# Editing a minibinder against an abasic site processing protein

The target is the abasic site processing protein from Alphaproteobacteria.

Target sequence: MCSRFNNGGSPQELQQRFGDWDWPDPLPNGDQRPTDSVLTLDIQEGARLLAWGIPSPFDGKPLINARSETLEIKQTFRPLLQRRVLVPASFYYEWRKDGKRSLKNRIGRPDGAYMALAGLTDGRFLTIVTCAPSPSIAHIHGRMPVILDESLERDWMNNQIGFGTIQPALAPAPDHLLSAVEDQPPPDPQMSLF

Starting binder sequence: MTLEELVEKAFKLFKKAAKEYKMEPYIDKWPEYFDKLKGPEEVLDALRDLLEYFYELVTSEEYSRDEIDELLDYVDELEEEERRRR

Predicted structure:
Amino acid sequence: MCSRFNNGGSPQELQQRFGDWDWPDPLPNGDQRPTDSVLTLDIQEGARLLAWGIPSPFDGKPLINARSETLEIKQTFRPLLQRRVLVPASFYYEWRKDGKRSLKNRIGRPDGAYMALAGLTDGRFLTIVTCAPSPSIAHIHGRMPVILDESLERDWMNNQIGFGTIQPALAPAPDHLLSAVEDQPPPDPQMSLF
Amino acid sequence: MTLEELVEKAFKLFKKAAKEYKMEPYIDKWPEYFDKLKGPEEVLDALRDLLEYFYELVTSEEYSRDEIDELLDYVDELEEEERRRR
């Protein structure tokens, strides 16, 4: 599950990467977590903040991710297939299991350039679309966010393009697009104080 | 462990996790959701769904996936007991 990403760039970097938008003020800066108001780009609604996590119609839990493989059959997501947004991210986090430990990884482009994650919205809430991991990062976690090819970003946001036509954009990122930087293991936990 | 005790233990875990992820407003509605469930099989299905959700969500240094795995093991045991009663 993609549960944390970072927006570390400036308004100037966002404008350079995504073009002219009427940016919200303040812009999110730093780590973005479930239920945060996160930056999204919508051709019709503009650049705005959406709350991350669509409330489940069954129990109300925030659905922060939607699996690309089942979008068309899930009751919550099927109505949203034409309500597509970009989610700017500098990098995202995942935790690799190593026995009882979880080793934190920062995953992004080697040059630190912004990526566009694929999102769906109901107008107020956001979910991030996920897919199977690229082979080079599959050892870290069994899912990744869909990172859109730059050439498909405008088509993803274009609600005049039917989901069936744009669905191939939801593939895993090309192998080697991303690099992972893993945090060093914490100090020996047997020597830690409470 | 009874089913009622398992539900209570699971909610205690969910409330702790909710603070880190700002989910208290959603969790406050779950007792009503569970009250609508019909019998032990539906309660166990709902518990499994929520435990698996938090298993994938909880990566913080404050919580171990071990606590969630333990509760999922109890869900497995009670599910098997329900199958034997049929």

All structures and binding effects here are computed predictions, not experimental measurements.

## Y to M at position 26, Y to F at position 33

This variant is predicted to bind more tightly than the starting design and becomes the reference, the design on which edits are made and judged. In binder helix 2, M26 extends packing from target P62 to G60 and K61, while F33 keeps target D59 and adds F58. Broader packing may explain the gain, though neither edit is tested alone.

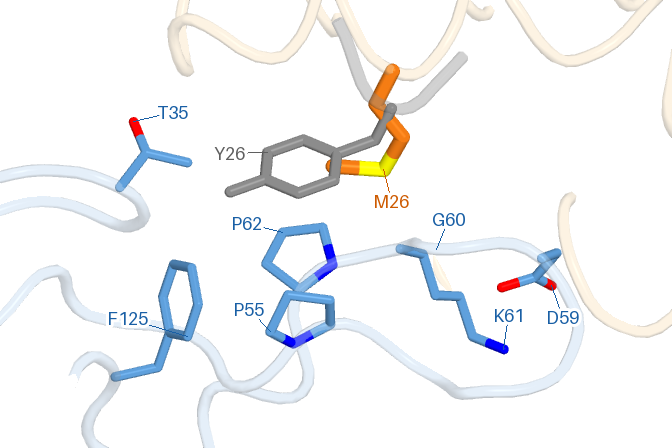
Y to M at position 26 near target G60, K61 and P62, with the old side chain gray, the new one orange and target residues blue. Only one of the repeated predictions is pictured each time, with dashes for its possible hydrogen bonds; a bond that most other predictions lack is treated as absent in the text.

## D to Q at position 49, T to W at position 59

The pair is predicted to destabilize the complex and is dropped. Neutral Q49 in helix 3 loses the salt bridge to target K61. Loop residue W59 keeps target W95 and reaches S102, apparently without compensating.

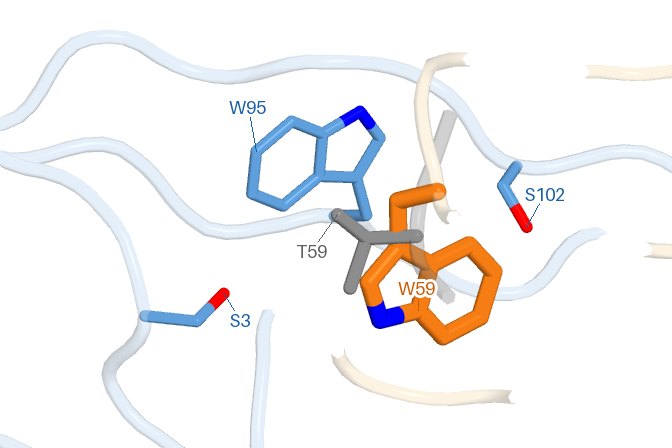
T to W at position 59, beside target W95 and S102.

## L to F at position 50, E to Q at position 62

A large predicted loss leaves the reference unchanged. In helix 3, F50 rests against target D59, which leucine only grazed, and loop position 62 has no stable contact either way. Elsewhere, salt bridges to target R4 and D36 and a hydrogen bond to D59 disappear, suggesting that the binder shifts.

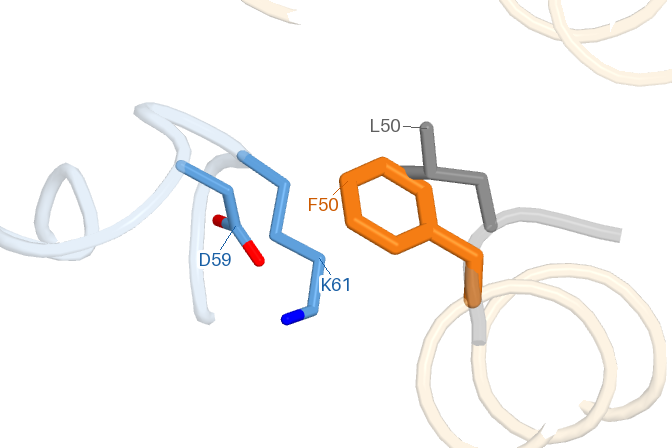
L to F at position 50, beside target D59 and K61.

## E to G at position 20, W to S at position 30

These edits are predicted to stabilize the complex, and both enter the reference. G20 in helix 1 gives up a salt bridge to target R4, while S30 in helix 2 preserves the hydrogen bond to target D59's backbone. Binder K22 and K29 gain hydrogen bonds to target T35 and P57, although other contacts lapse. Smaller residues may let their neighbors settle better.

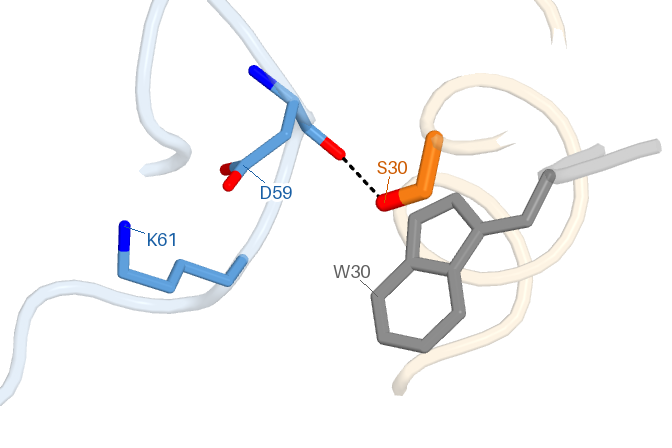
W to S at position 30, beside target D59 and K61.

## M to Y at position 26, T to R at position 59

The variant is predicted to bind far more weakly and is discarded. Y26 spreads onto a patch including target G53, P55 and F125 but leaves K61, and R59 still lies against target W95. Binder K22, K29 and R65 lose contacts, so the wider footprint may come at the expense of fit elsewhere.

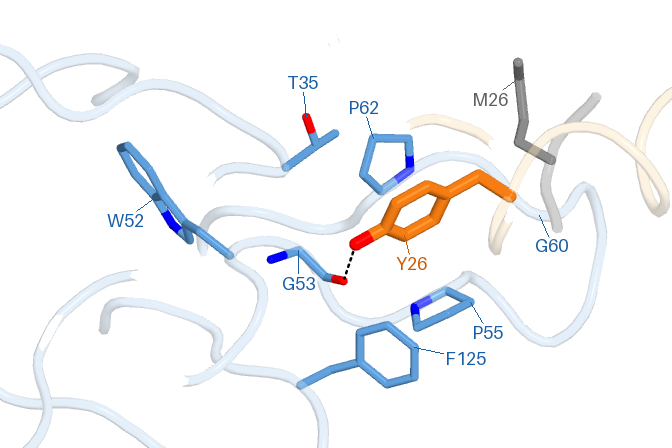
M to Y at position 26 near target G53, P55 and F125, with the old binder overlaid on the new pose.

## F to V at position 33, Y to W at position 53, E to D at position 61

By the model, this variant is much less likely to bind, so the reference stands. V33 retains its partners, and loop residue D61 adds a salt bridge to target R4. In helix 3, W53 keeps target K61 and P62 but loses M1. That loss is a plausible cause, though the edits cannot be separated.

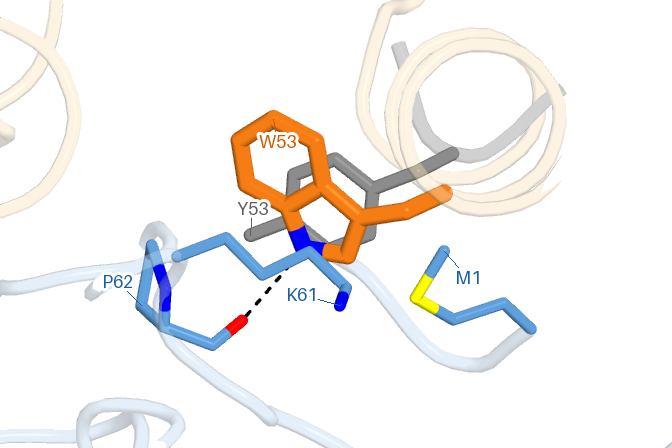
Y to W at position 53, beside target M1, K61 and P62.

## Y to W at position 21, Y to W at position 53

Predicted binding is far worse, and neither edit is kept. In the reference, loop residue Y21 lies against target R33 and P34, while Y53 touches target M1, K61 and P62 and hydrogen-bonds to the P62 backbone. The variant cannot be placed reliably; the larger rings may fit these sites poorly.

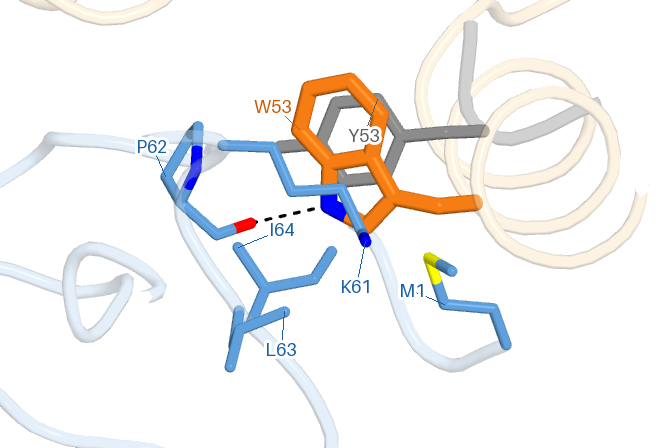
Y to W at position 53, with target M1, P62 and I64.

## Y to T at position 53, E to A at position 56

The result is a large predicted loss, and the reference is retained. Its E56, in helix 3, packs against target M1 and hydrogen-bonds to that residue's backbone. No dependable bound arrangement emerges, but shortening both side chains probably strips away contacts around target M1.

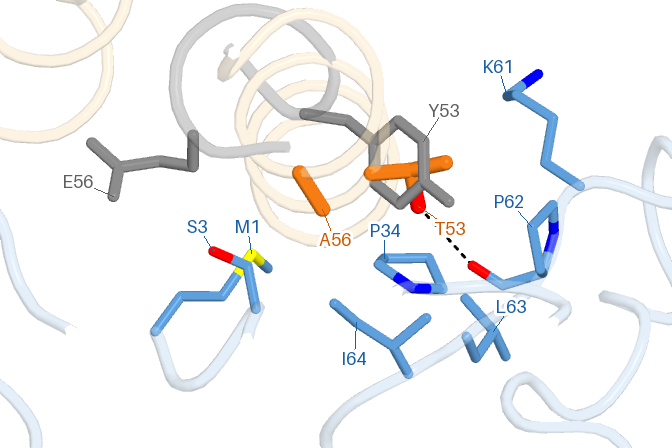
Y to T at position 53 and E to A at position 56, near target M1 and P62.

## Y to L at position 21, M to Y at position 26

This pair is predicted to destabilize the complex greatly and is set aside. L21 still meets target R33 and P34, while Y26 exchanges target K61 for P62. Binder K29 and S30 lose hydrogen bonds to the backbone of target P57 and D59, suggesting a poorer seat for helix 2.

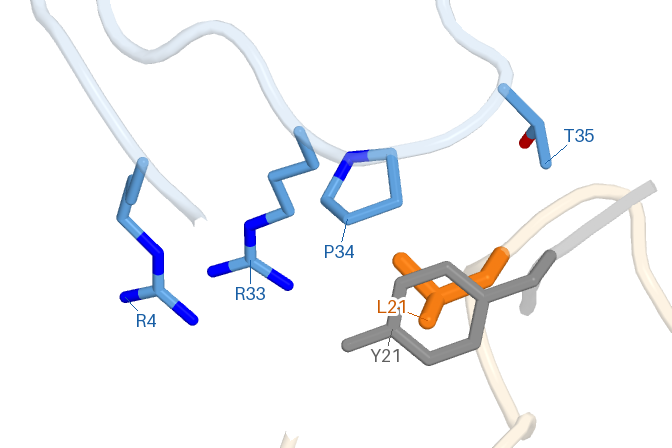
Y to L at position 21, beside target R33 and P34.

## L to Y at position 50, T to S at position 59

Predicted binding is about the same, so the reference stays. Y50 trades packing against target K61 for packing and a hydrogen bond with D59, and S59 keeps target W95. Contacts lost by binder S30 and F33 may offset the additions.

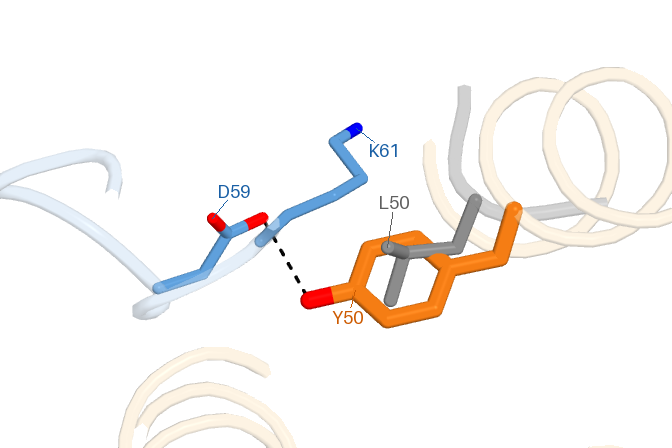
L to Y at position 50, beside target D59 and K61.

## D to Q at position 49, E to W at position 56

The variant is predicted to bind far worse and is dropped. It replaces the acidic side chains that engage target K61 and M1. Its placement is uncertain, but both variants carrying Q49 fare poorly, consistent with a useful salt bridge there.

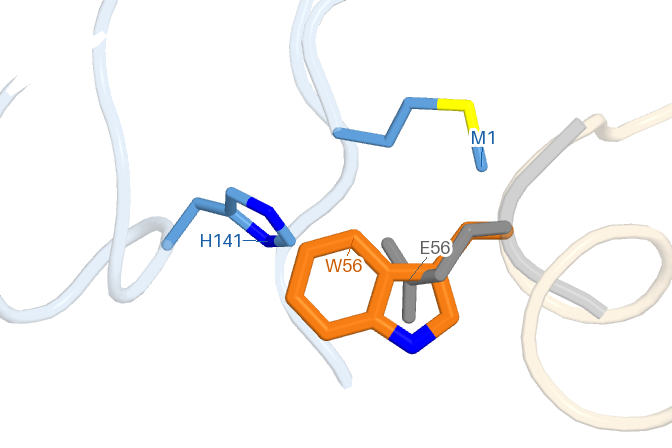
E to W at position 56 near target M1 and H141, overlaid on the reference pose.

## E to H at position 56, L to H at position 57

The model makes binding much less likely, and the reference holds. Its E56 and L57, both in helix 3, contact target M1 and P34 respectively. Histidine offers neither glutamate's negative charge nor leucine's aliphatic surface, a possible explanation in the absence of a reliable pose.

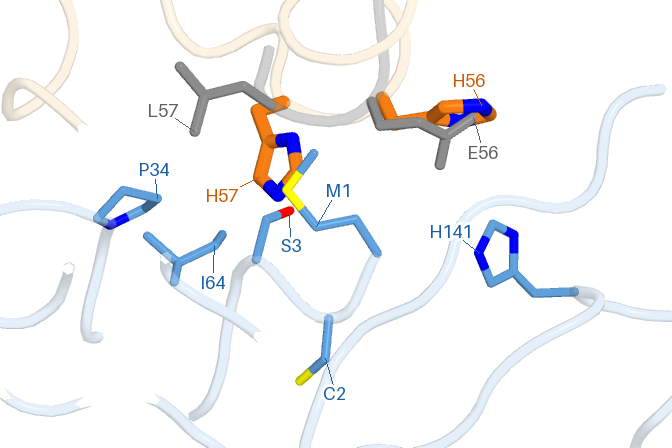
E to H at position 56 and L to H at position 57 near target M1 and P34, overlaid on the reference pose.

## Y to F at position 21, M to Y at position 26, L to H at position 50

A predicted gain makes this variant the reference. F21 adds target T35 to its packing, and Y26 forms a backbone-to-backbone hydrogen bond with target G60 while keeping K61. Where leucine only packed against target K61, H50 packs and hydrogen-bonds with both D59 and K61, so a polar ring seems to suit this charged pair. Y26 earlier accompanied large losses; its effect may depend on the other edits.

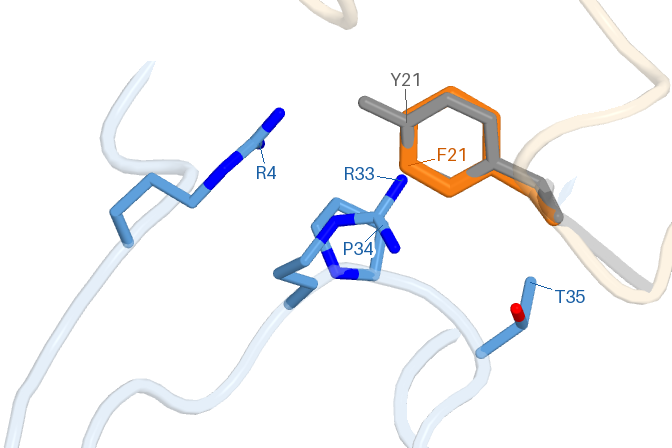
Y to F at position 21, beside target R33, P34 and T35.

## Y to R at position 53, E to L at position 56, E to H at position 62

This combination is predicted to bind far more weakly and is not kept. Besides altering the side chains around target M1, it removes E62, which now forms salt bridges with target R4 and R33. With no trustworthy pose, the cause remains unresolved.

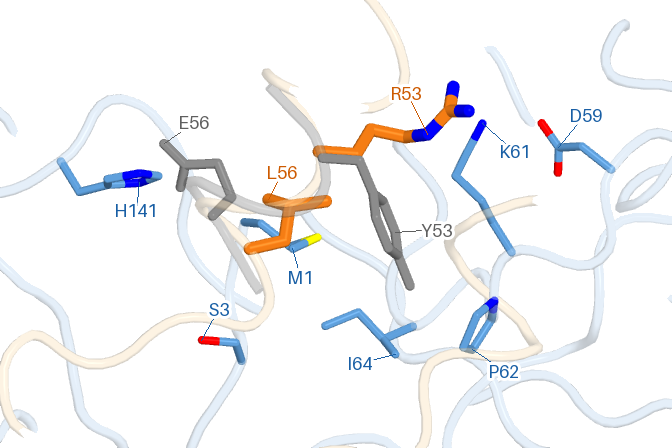
Y to R at position 53 and E to L at position 56 near target M1 and P62, overlaid on the reference pose.

## G to E at position 20, S to F at position 30, T to D at position 59

These edits bring a large predicted loss and are discarded. Binder D59 gains a salt bridge to target R4, and F30, like serine, only brushes target D59. However, binder positions 20, 22 and 57 lose backbone hydrogen bonds to target R33, T35 and R4, which may outweigh the new contacts.

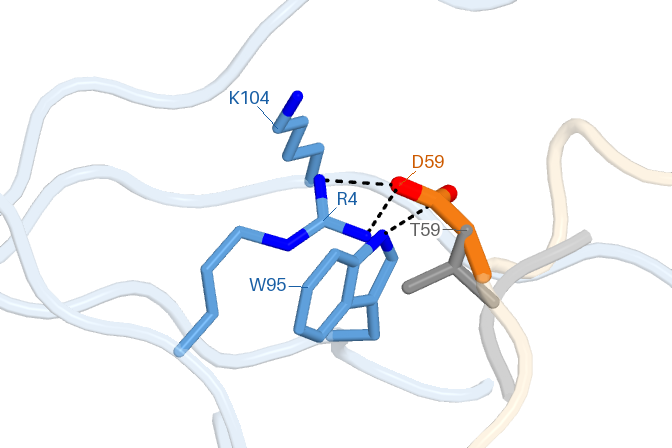
T to D at position 59, with target R4, W95 and K104.

## K to S at position 29, E to W at position 62

The variant is predicted to bind worse, leaving the reference in place. S29 in helix 2 keeps target D59 but loses G60, and W62 forfeits the salt bridges to target R4 and R33. Binder E61 also parts from target K104, so reduced charge pairing is a likely contributor.

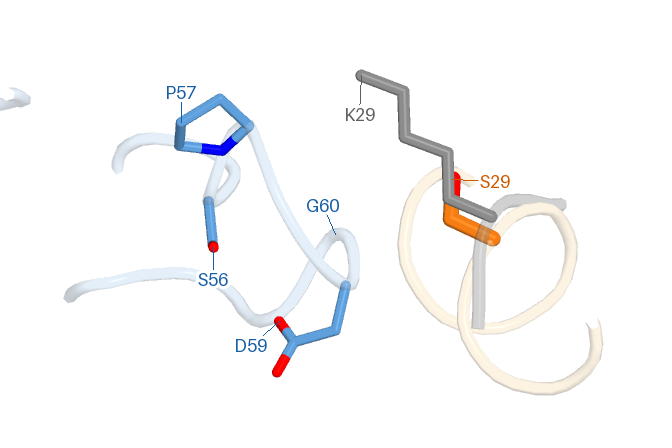
K to S at position 29, near target D59 and G60.

## What the target wants from a binder

The best design carries G20, F21, S30, F33 and H50, with Y26 restored. It is predicted to bind far better than the start, and its interface is modelled with confidence.

Final sequence: MTLEELVEKAFKLFKKAAKGFKMEPYIDKSPEFFDKLKGPEEVLDALRDHLEYFYELVTSEEYSRDEIDELLDYVDELEEEERRRR

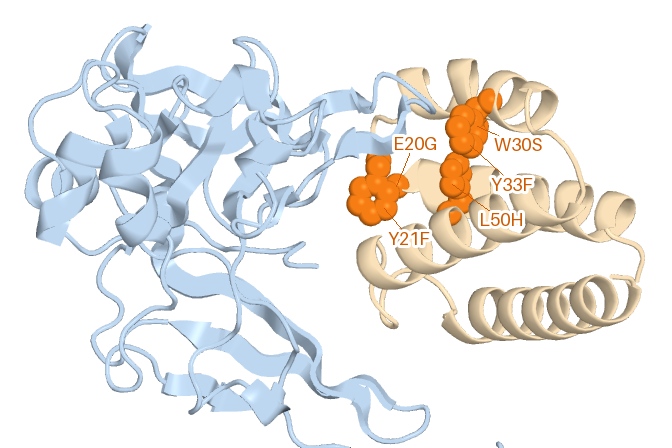
The final complex, with the target pale blue, the binder pale orange and side chains that differ from the start as orange spheres.

The predictions favor keeping binder Y53, E56 and L57 against the surface formed by target M1, P34, K61 and P62. Every variant that alters them is predicted to bind far worse, although each carries several edits. They also favor acidic D49 and polar H50 beside target K61, F33 against target F58, and F21 against target R33 to T35. Small residues at binder positions 20 and 30 are favored as a pair, and acidic E61 and E62 complement target K104, R4 and R33.

The predictions argue against removing those acidic side chains, introducing tryptophan at the sites tried, or gaining local contacts at the cost of the wider network of hydrogen bonds and salt bridges.